Student: A glutamate on a target helix catches my eye, with a leucine and a phenylalanine close by. The target is a DUF1292 domain-containing protein from Eubacteriales, and the binder is an antibody Fv, numbered straight along each chain.
Target sequence: MDGGIVMEHNPLMSFNDGLEITYSDLKHNNGEDYIILYFEKPNGKESGFNSAKLKYPGNTFSEVNGFNESEMEELMKHAAKTAPLALEFSKEDSVAEV
Starting heavy-chain and light-chain sequences: VH: QVQLKESGPGLVAPSQSLSITCTVSGFSLKRRITNWVRQPPGKGLEWLGMILSSGFTYYNSALKSRLSISKDNSKSQVFLKMNSLHTDDTARYYCARNKKKNINYWGQGTTLTVSS VL: DIQMTQSPASLSASVGETVTITCRASGNGRNLVAWYQQKQGKSPQLLVYYAKKLADGVPSRFSGSGSGTQYSLKINSLQPEDFGSYYCQHAAVIQFTFGGGTKLEIK

In silico complex, binder last:
Amino acid sequence: MDGGIVMEHNPLMSFNDGLEITYSDLKHNNGEDYIILYFEKPNGKESGFNSAKLKYPGNTFSEVNGFNESEMEELMKHAAKTAPLALEFSKEDSVAEV
Amino acid sequence: QVQLKESGPGLVAPSQSLSITCTVSGFSLKRRITNWVRQPPGKGLEWLGMILSSGFTYYNSALKSRLSISKDNSKSQVFLKMNSLHTDDTARYYCARNKKKNINYWGQGTTLTVSS
Amino acid sequence: DIQMTQSPASLSASVGETVTITCRASGNGRNLVAWYQQKQGKSPQLLVYYAKKLADGVPSRFSGSGSGTQYSLKINSLQPEDFGSYYCQHAAVIQFTFGGGTKLEIK
């Protein structure tokens, strides 16, 4: 299995404003397949970062640090565009190629 | 064996619409991403869009207003539609399947000429 | 959108030489860059993925490198069958843009 290392923060998308989006390997719970999207952005002052997690499907944010309400709306827009692709990639990584 | 084969009209007049069909075999569209890519004569490759196994679609942003990709899983067919054709749309059109994040299997392509 | 600026547009080299083709991403590529070879009259074929991993069946004289915004394809000991066009592509964003291509001609 080439590239079979389990990755919790698989690269997905980087933005010019410093926002980084990564995604987890495919997860299973109670018959549900899902991933976690991770959002990180430098906060501009210290060496600190704003961060958040999103469970997809379901679009449930958790562990939100530093992002305000307007910024969270933008994260949801990014998730809407990118999460379906991330889920597809995570499923492909878990399936043997014909 | 994984195979993809494009079929289209060959010649179309400007302002009309293009419809190209990609017929696949050796894999299920329910489990794989399919891309459309074109190449004008003597020029480079241009990604047009893709359809995910789930049916979600993504398009080249410059062409998005004119493009539609759909599929019929039971017929093993992927469809490309492009409206408002220009002579600049003259190209060889490929369908191609991903393996993970990379396009790994390509059809032979079909040529579209847009001319009066 | 991440744009991929590929250089040079064309390149002439002799059999046995080593050549390098470069691709600059307009943003951080996160090593999700692929390289394709297209021989005259044929469909493209994947050479390298994840910036540096060789696709199945690709000779070891091909190698990919780079990170961030800069990526390269290197062909050691150029062979006659290596001429054709080469394209980079960013594979991880919702816009899968090809570089403009490099035509490699054998002197």
């Amino acid at each position: 299995m080439d590239g079979g290392i389990v990755m919790e923060h698989n690269p997905l998308m980087s933005f010019n404003d410093g926002l980084e989006i990564t995604y987890s390997d495919l997860k299973h719970n109670n018959g549900e397949d899902y991933i976690i999207l991770y959002f990180e952005k430098p906060n501009g002052k210290e060496s600190g970062f704003n961060s958040a997690k999103l469970k997809y499907p379901g679009n449930t944010f958790s562990e939100v640090n530093g992002f305000n309400e307007s910024e969270m709306e933008e994260l949801m827009k990014h998730a809407a565009k990118t999460a379906p692709l991330a889920l597809e990639f995570s499923k492909e990584d878990s399936v043997a190629e014909v | 064996q994984v195979q993809l084969k494009e079929s289209g009209p060959g010649l179309v007049a400007p302002s009309q619409s293009l419809s190209i069909t990609c017929t696949v075999s050796g894999f299920s569209l329910k489990r794989r991403i399919t891309n459309w890519v074109r190449q004008p004569p003597g020029k480079g490759l241009e990604w047009l869009g893709m359809i995910l196994s789930s049916g979600f679609t993504y398009y080249n942003s410059a062409l998005k207003s004119r493009l539609s990709i759909s599929k019929d899983n039971s017929k093993s067919q992927v469809f490309l539609k492009m409206n408002s054709l220009h002579t600049d749309d003259t190209a060889r059109y490929y369908c191609a399947r991903n393996k993970k994040k990379n396009i790994n299997y390509w059809g032979q392509g079909t040529t579209l000429t847009v001319s009066s | 959108d991440i744009q991929m600026t590929q250089s040079p547009a064309s390149l002439s080299a002799s059999v046995g030489e080593t050549v390098t083709i470069t691709c600059r991403a307009s943003g951080n590529g996160r090593n999700l860059v692929a390289w394709y070879q297209q021989k005259q009259g044929k469909s493209p074929q994947l050479l390298v993925y994840y910036a540096k991993k060789l696709a199945d069946g690709v000779p070891s004289r091909f190698s990919g490198s780079g990170s961030g915004t800069q990526y390269s394809l290197k062909i050691n000991s150029l062979q006659p069958e290596d001429f054709g066009s080469y394209y980079c592509q960013h594979a991880a964003v919702i816009q899968f843009t090809f570089g403009g291509g490099t035509k490699l001609e054998i002197k």
What does the antibody do around that glutamate?

Tutor: It is the target's E88. In heavy-chain CDR-H2, S53 hydrogen-bonds to it through both backbone and side chain, while L52 covers P84, L85 and E88. Y58 sits against L85, and its side chain bonds to the backbones of K81 and L85. In CDR-H3, K101 reaches the target's Y23 and F89. The light-chain works on a target strand: R30 touches P11 and pairs with E20, and V93 rests on M13. Every structure and every ranking here is computed; nobody has measured this binding.

Student: Trial 1 combines heavy-chain S54L and Y58W with light-chain I94V. What happens?

Tutor: S54 only grazes E88, Y58 makes the contacts just described, and I94 lies on T82. The triple mutant is expected to be a much weaker binder, so the start remains the incumbent. No trustworthy arrangement of the complex emerges, so new contacts can't be read. One plausible factor is that tryptophan is bulkier than tyrosine and lacks its hydroxyl, but the three mutations can't be separated.

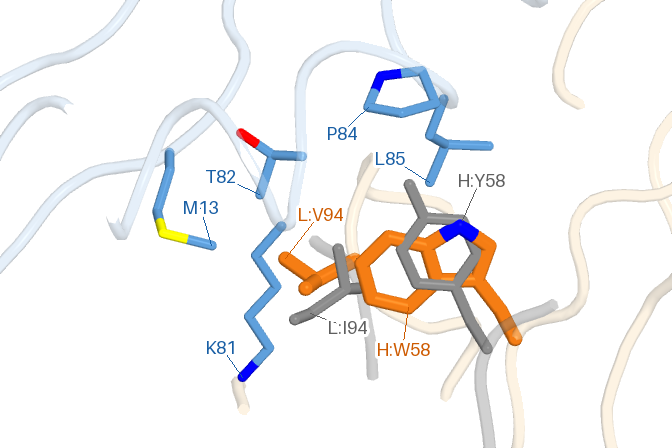
Heavy-chain Y58W and light-chain I94V near target M13, K81, T82, P84 and L85, with old side chains gray, new ones orange and the target blue. Here and below, any dashes link polar atoms that lie close in one sampled model; the text goes by what most predictions agree on, which may be fewer bonds.

Student: Trial 2 has heavy-chain S53A and K99L, plus light-chain V93N.

Tutor: S53 holds E88 twice, K99 lies along E97, and V93 touches M13. This set is predicted to stabilize the complex, and it becomes the incumbent. A53 keeps only the backbone bond to E88, and L99 still lies along E97. N93 stays on M13, pairs backbone to backbone with L12, and bonds through its side chain to the backbone of S14. Asparagine's polar side chain probably suits that exposed strand backbone, though the gain belongs to the set.

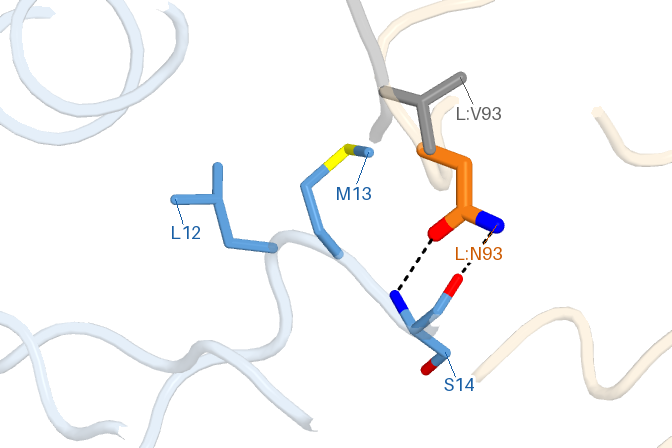
Light-chain V93N beside target L12, M13 and S14.

Student: Next, trial 3: heavy-chain L52F with R97Q.

Tutor: L52 covers P84, L85 and E88; R97, in CDR-H3, has no steady target contact. The pair is expected to be a far weaker binder, and the incumbent stays. F52 reaches L85, E88 and F89 but leaves P84, and the whole pose shifts. M50 loses L85, and A53 loses its backbone bond to E88. Phenylalanine's larger ring may not fit the space leucine fills. Q97 touches nothing steadily either, so the contacts point toward position 52 without proving it.

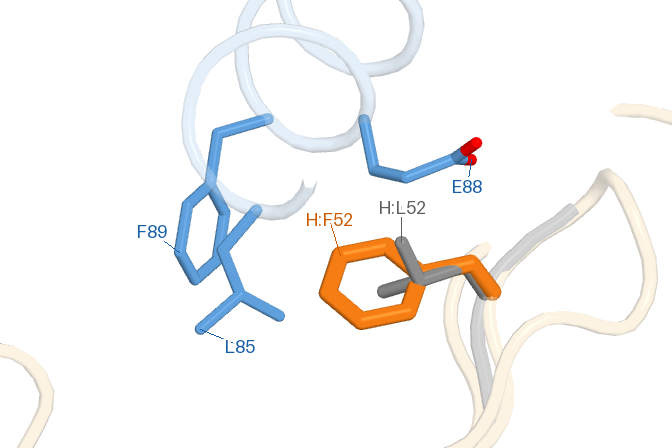
Heavy-chain L52F near target L85, E88 and F89, with the old binder laid onto the new pose.

Student: Trial 4 pairs heavy-chain K101Q with light-chain R30I. Both remove a positive charge.

Tutor: K101 bonds to Y23, touches F89 and forms a salt bridge with D93. R30 touches P11, bonds to S14 and pairs with E20. The predictions see hardly any difference in binding, so the incumbent is kept. Q101 retains Y23 and F89 but loses D93. I30 gives up its polar links and spreads over P11, L12, M13 and S14. Greasy contact may be compensating for lost charge pairing.

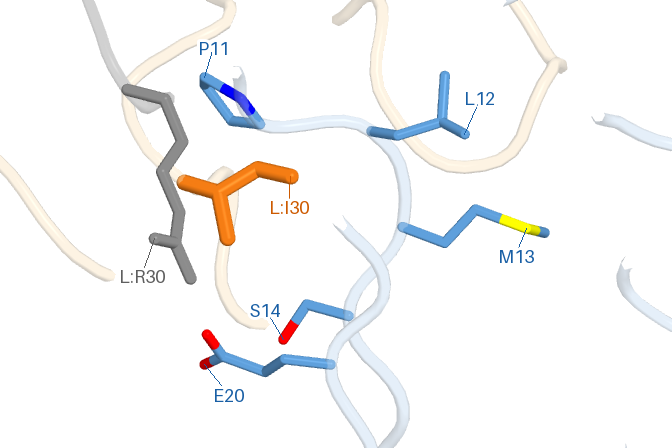
Light-chain R30I near target P11, L12, M13, S14 and E20.

Student: In trial 5, heavy-chain R32S, L52A and S54E arrive together.

Tutor: R32 brushes V98, L52 covers its usual three residues, and S54 grazes E88. Together they are predicted to destabilize the complex, and the incumbent holds. S32 has no steady contact, and A52 merely grazes L85 and E88. E54 gains a backbone bond to E88, while Y58 loses its bond to the L85 backbone. Alanine is probably too small to replace leucine's greasy cover, but the blame is shared.

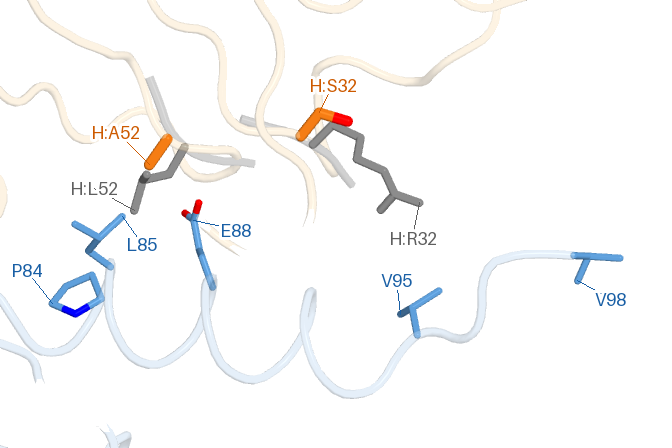
Heavy-chain L52A and R32S near target P84, L85, E88, V95 and V98.

Student: Trial 6: heavy-chain R31G and Y58D, light-chain Y50K. Could an aspartate at 58 pair with the target's K81?

Tutor: R31 grazes E88, Y58 anchors on K81 and L85, and Y50 grazes D93. The combination is expected to be a much weaker binder; nothing is carried forward. D58 only brushes K81, with no salt bridge, and G31 and K50 have no steady contact. S54 does gain a backbone bond to E88. Aspartate is short and lacks tyrosine's ring, which likely explains the lost cover on L85.

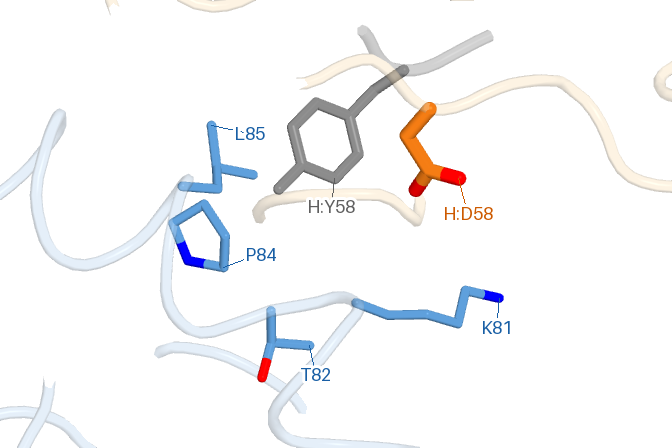
Heavy-chain Y58D near target K81, T82, P84 and L85.

Student: Trial 7 tries heavy-chain L52K with light-chain Y50L and I94V. Lysine might like E88.

Tutor: L52 sits on P84, L85 and E88, Y50 grazes D93, and I94 now covers M13, T82 and L85. Predicted binding drops sharply, leaving the incumbent in place. There is no reliable pose, so no salt bridge can be claimed. Putting a charge where leucine meets P84 and L85 is a likely cost, although the other two mutations may contribute.

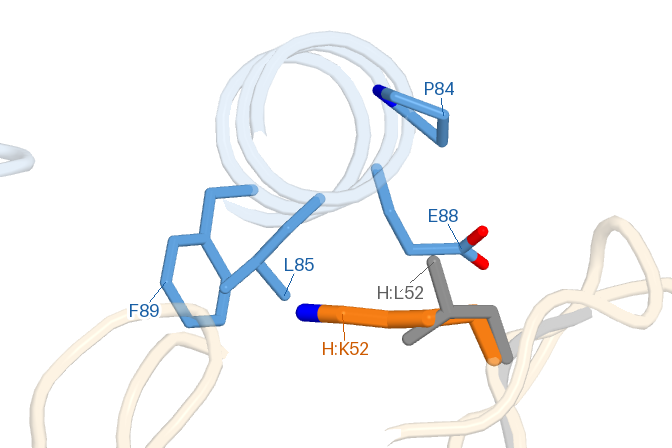
Heavy-chain L52K near target P84, L85, E88 and F89, laid onto the earlier design's pose.

Student: Trial 8 is gentler on paper: heavy-chain F56Y and light-chain N93Q.

Tutor: F56 rests on P84, and N93 holds L12, M13 and S14. The double mutant is expected to bind about as strongly as the incumbent, which stays. Y56 still rests on P84. Q93 loses the backbone pairing with L12 but keeps M13 and its side-chain bond to the S14 backbone. Both replacements resemble the originals chemically, which may be why little changes.

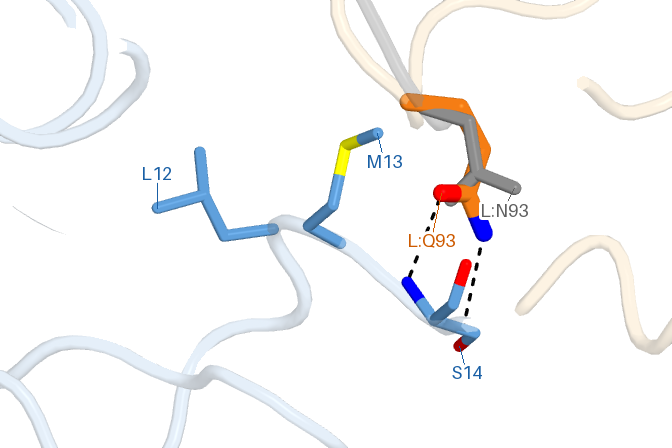
Light-chain N93Q beside target L12, M13 and S14.

Student: Trial 9 returns to heavy-chain L52K, now with light-chain R30K and A92E.

Tutor: L52 and R30 have the incumbent's contacts already described, and A92 grazes L12. This trio is predicted to destabilize the complex severely, so the incumbent survives. Again the pose can't be trusted. L52K has now fallen in two different sets, which fits a poor match between lysine's charge and a greasy patch, but neither trial isolates it.

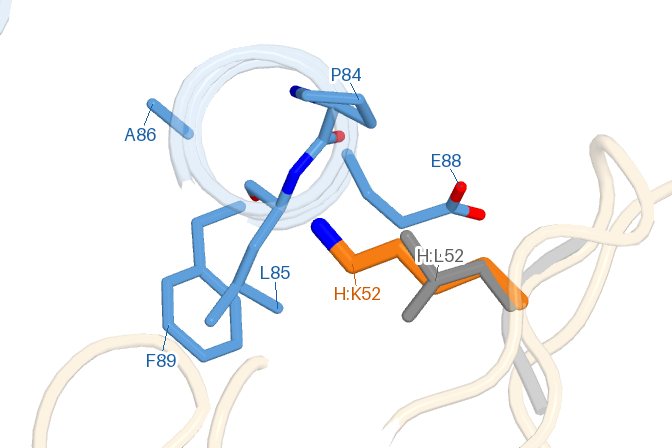
Heavy-chain L52K near target P84, L85, A86, E88 and F89, laid onto the earlier design's pose.

Student: For trial 10, heavy-chain A53E joins light-chain N93G and I94E.

Tutor: A53 offers its backbone to E88, N93 grips the strand, and I94 covers M13, T82 and L85. Expect a far weaker binder; the incumbent is unchanged. E53 keeps the backbone bond but brings a second negative charge close to E88. G93 keeps only the pairing with L12, and E94 touches M13 and K81. Repulsion at E88 is a likely penalty, alongside the lost side-chain contacts.

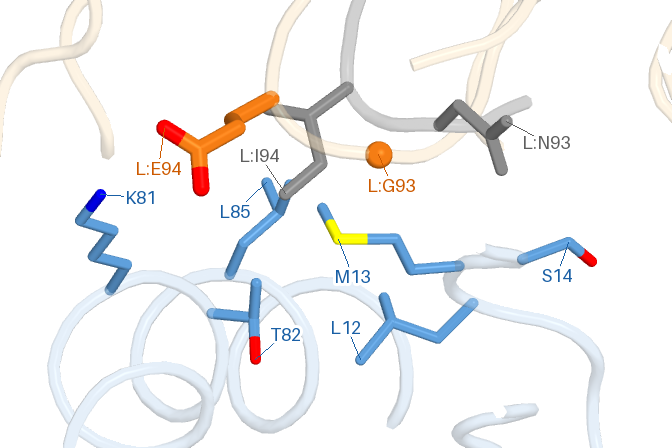
Light-chain I94E and N93G near target L12, M13, S14, K81, T82 and L85.

Student: Trial 11 changes only the light-chain: R30E and N93K.

Tutor: R30 has its salt bridge with E20, and N93 its bonds to L12 and S14. The pair is predicted to be a weaker binder and is dropped. E30 still touches P11 but now faces E20 with like charge. K93 keeps the L12 pairing, touches M13 and S14, and bonds to S14. Since K93 stays well connected, the repulsion at E20 is the more obvious suspect.

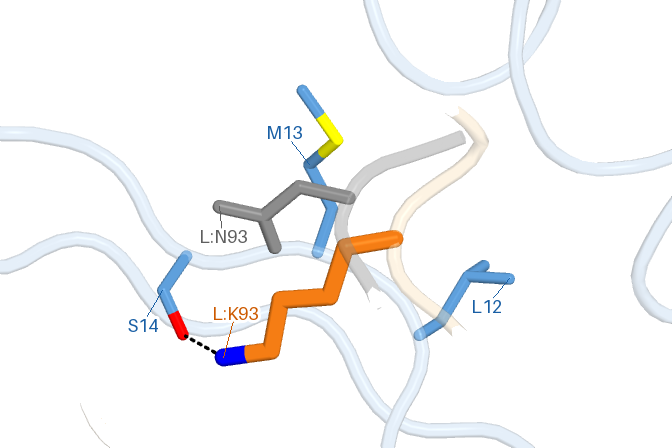
Light-chain N93K beside target L12, M13 and S14.

Student: Trial 12 brings back light-chain R30I, this time with G29L.

Tutor: G29 has no steady target contact, and R30 is as before. This pair is expected to be a stronger binder, so it becomes the incumbent. L29 still touches nothing steadily, I30 spreads over P11 through S14, and L32 also reaches L12. More greasy cover on the strand could be the reason. R30I made little difference beside K101Q, however, so neither mutation earns sole credit.

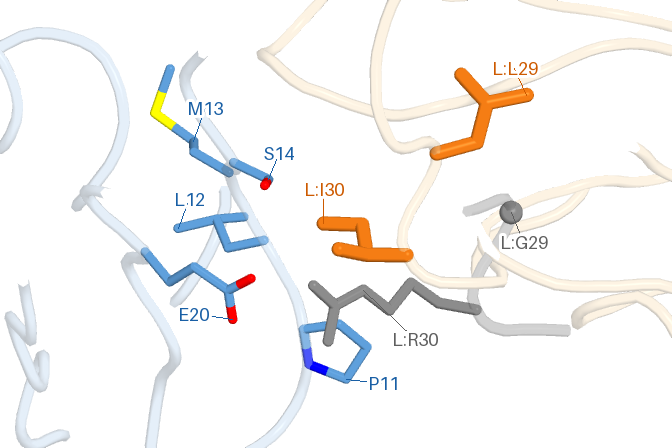
Light-chain R30I and G29L near target P11, L12, M13, S14 and E20.

Student: Then trial 13: heavy-chain G26R, light-chain I30L and N93L.

Tutor: G26 brushes V98, I30 covers four strand residues, and N93 makes its polar links. The set is predicted to destabilize the complex, and the incumbent remains. R26 has no steady contact, L30 loses L12, and L93 keeps only M13. Light-chain F96 also lets go of L85 and F89. Leucine can't replace asparagine's side-chain hydrogen bond, a probable part of the loss.

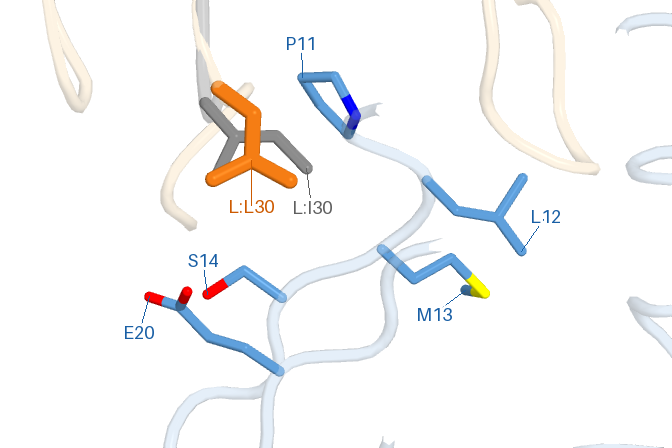
Light-chain I30L near target P11, L12, M13, S14 and E20.

Student: Trial 14 has heavy-chain R32M and L52V, with light-chain I30M.

Tutor: R32 bonds to the backbone of A96, L52 covers P84, L85 and E88, and I30 covers the strand. Predicted binding is essentially level, so the incumbent stays. M32 loses its contact, V52 keeps only E88, and M30 matches I30's four contacts. S54 gains bonds to E88 and L99 reaches E92, while I33, L32 and F96 each lose a contact. These gains and losses may roughly cancel.

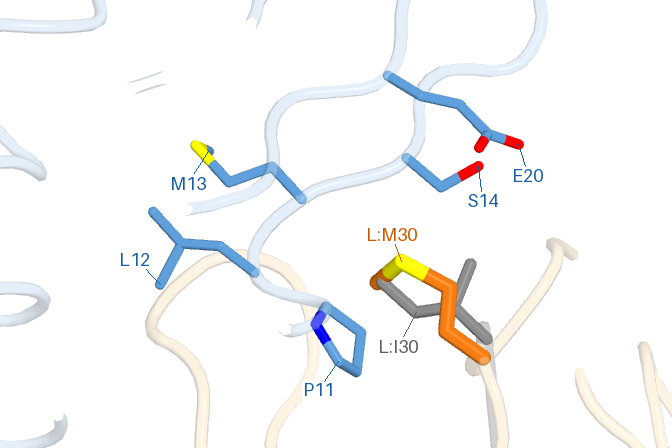
Light-chain I30M near target P11, L12, M13, S14 and E20.

Student: Trial 15: heavy-chain T34V, N98I and N102S. Do these residues even touch the target?

Tutor: Barely. N98 grazes F89 and E92; T34 and N102 have no steady contact. Yet the trio is expected to be a stronger binder, and it takes over as the incumbent. I98 just grazes E92, and V34 and S102 touch nothing steadily. Elsewhere, L99 reaches E92 and light-chain S26 gains a backbone bond to N16, but L32 and F96 lose contacts. The contacts don't clearly explain the gain.

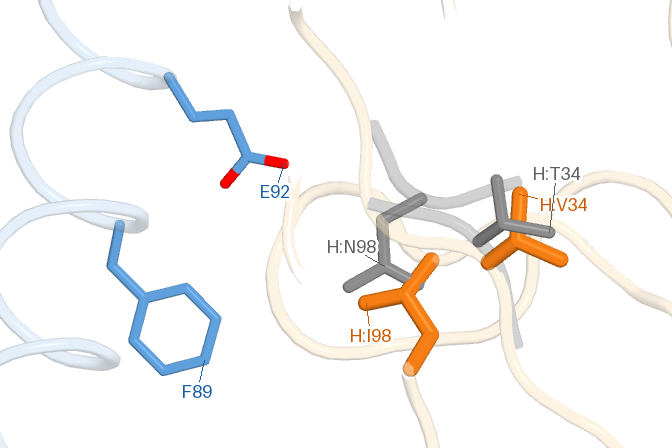
Heavy-chain N98I and T34V near target F89 and E92.

Student: Trial 16 puts heavy-chain R32Y, F56E and K101L on that incumbent.

Tutor: R32 forms a salt bridge with E97, F56 rests on P84, and K101 bonds to Y23 and the P11 backbone while touching F89. The triple mutant is predicted to be a far weaker binder and is rejected. Y32 only grazes E92, E97 and V98. E56 stays on P84, and L101 touches M13 and F89. K100 picks up Y23, F89 and D93, but Y58 loses L85. Losing the positive charge opposite E97 probably hurts, though three mutations share the result.

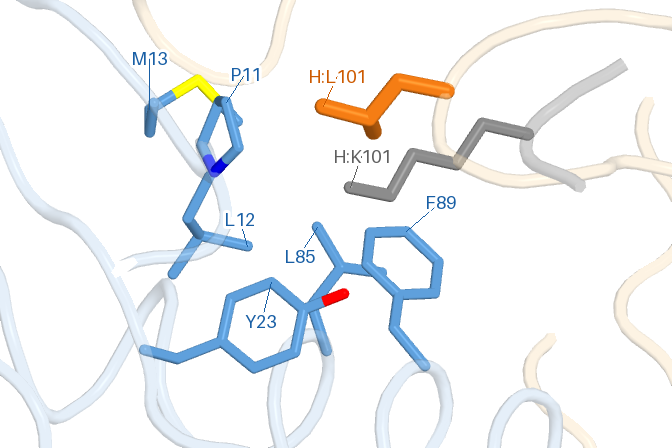
Heavy-chain K101L near target P11, L12, M13, Y23, L85 and F89.

Student: So which design finishes best?

Tutor: The trial 15 design, predicted to be a far stronger binder than the start. It carries heavy-chain T34V, S53A, N98I, K99L and N102S, and light-chain G29L, R30I and V93N.
Final heavy-chain and light-chain sequences: VH: QVQLKESGPGLVAPSQSLSITCTVSGFSLKRRIVNWVRQPPGKGLEWLGMILASGFTYYNSALKSRLSISKDNSKSQVFLKMNSLHTDDTARYYCARILKKSINYWGQGTTLTVSS VL: DIQMTQSPASLSASVGETVTITCRASGNLINLVAWYQQKQGKSPQLLVYYAKKLADGVPSRFSGSGSGTQYSLKINSLQPEDFGSYYCQHAANIQFTFGGGTKLEIK

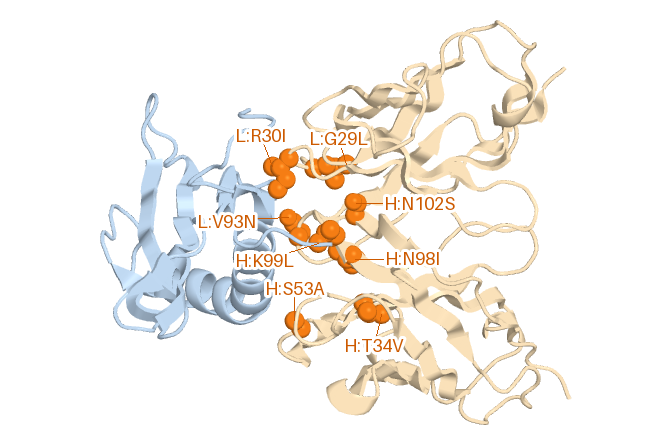
The whole final complex, target pale blue and binder pale orange, with side chains that differ from the start as orange spheres.

Student: What does this target want from a binder?

Tutor: On the helix, the predictions favor a mid-sized greasy side chain at heavy-chain 52, over P84, L85 and E88. Leucine is the safest choice; valine held level in one set, while sets with alanine, phenylalanine or lysine fell. Keep Y58, since both sets that replaced it fell sharply. At 53, a small residue leaves the backbone bond to E88 intact, and glutamate there is best avoided. F56 covers P84, and tyrosine seems tolerated.

On the strand, light-chain 30 favors isoleucine over P11 to S14. Methionine looks tolerable, leucine less certain, and glutamate risky near E20. Position 93 wants a polar side chain that can bond to the S14 backbone: asparagine, or perhaps glutamine. I94 is worth keeping, though it was only ever changed alongside other residues.

At the acidic edge, heavy-chain R32 suits E97, although one set without it held level. K101 reaches Y23 and F89; glutamine seemed acceptable there, while leucine fell in a mixed set. Above all, avoid adding negative charge beside E88 or E20, or burying a charge against P84 and L85.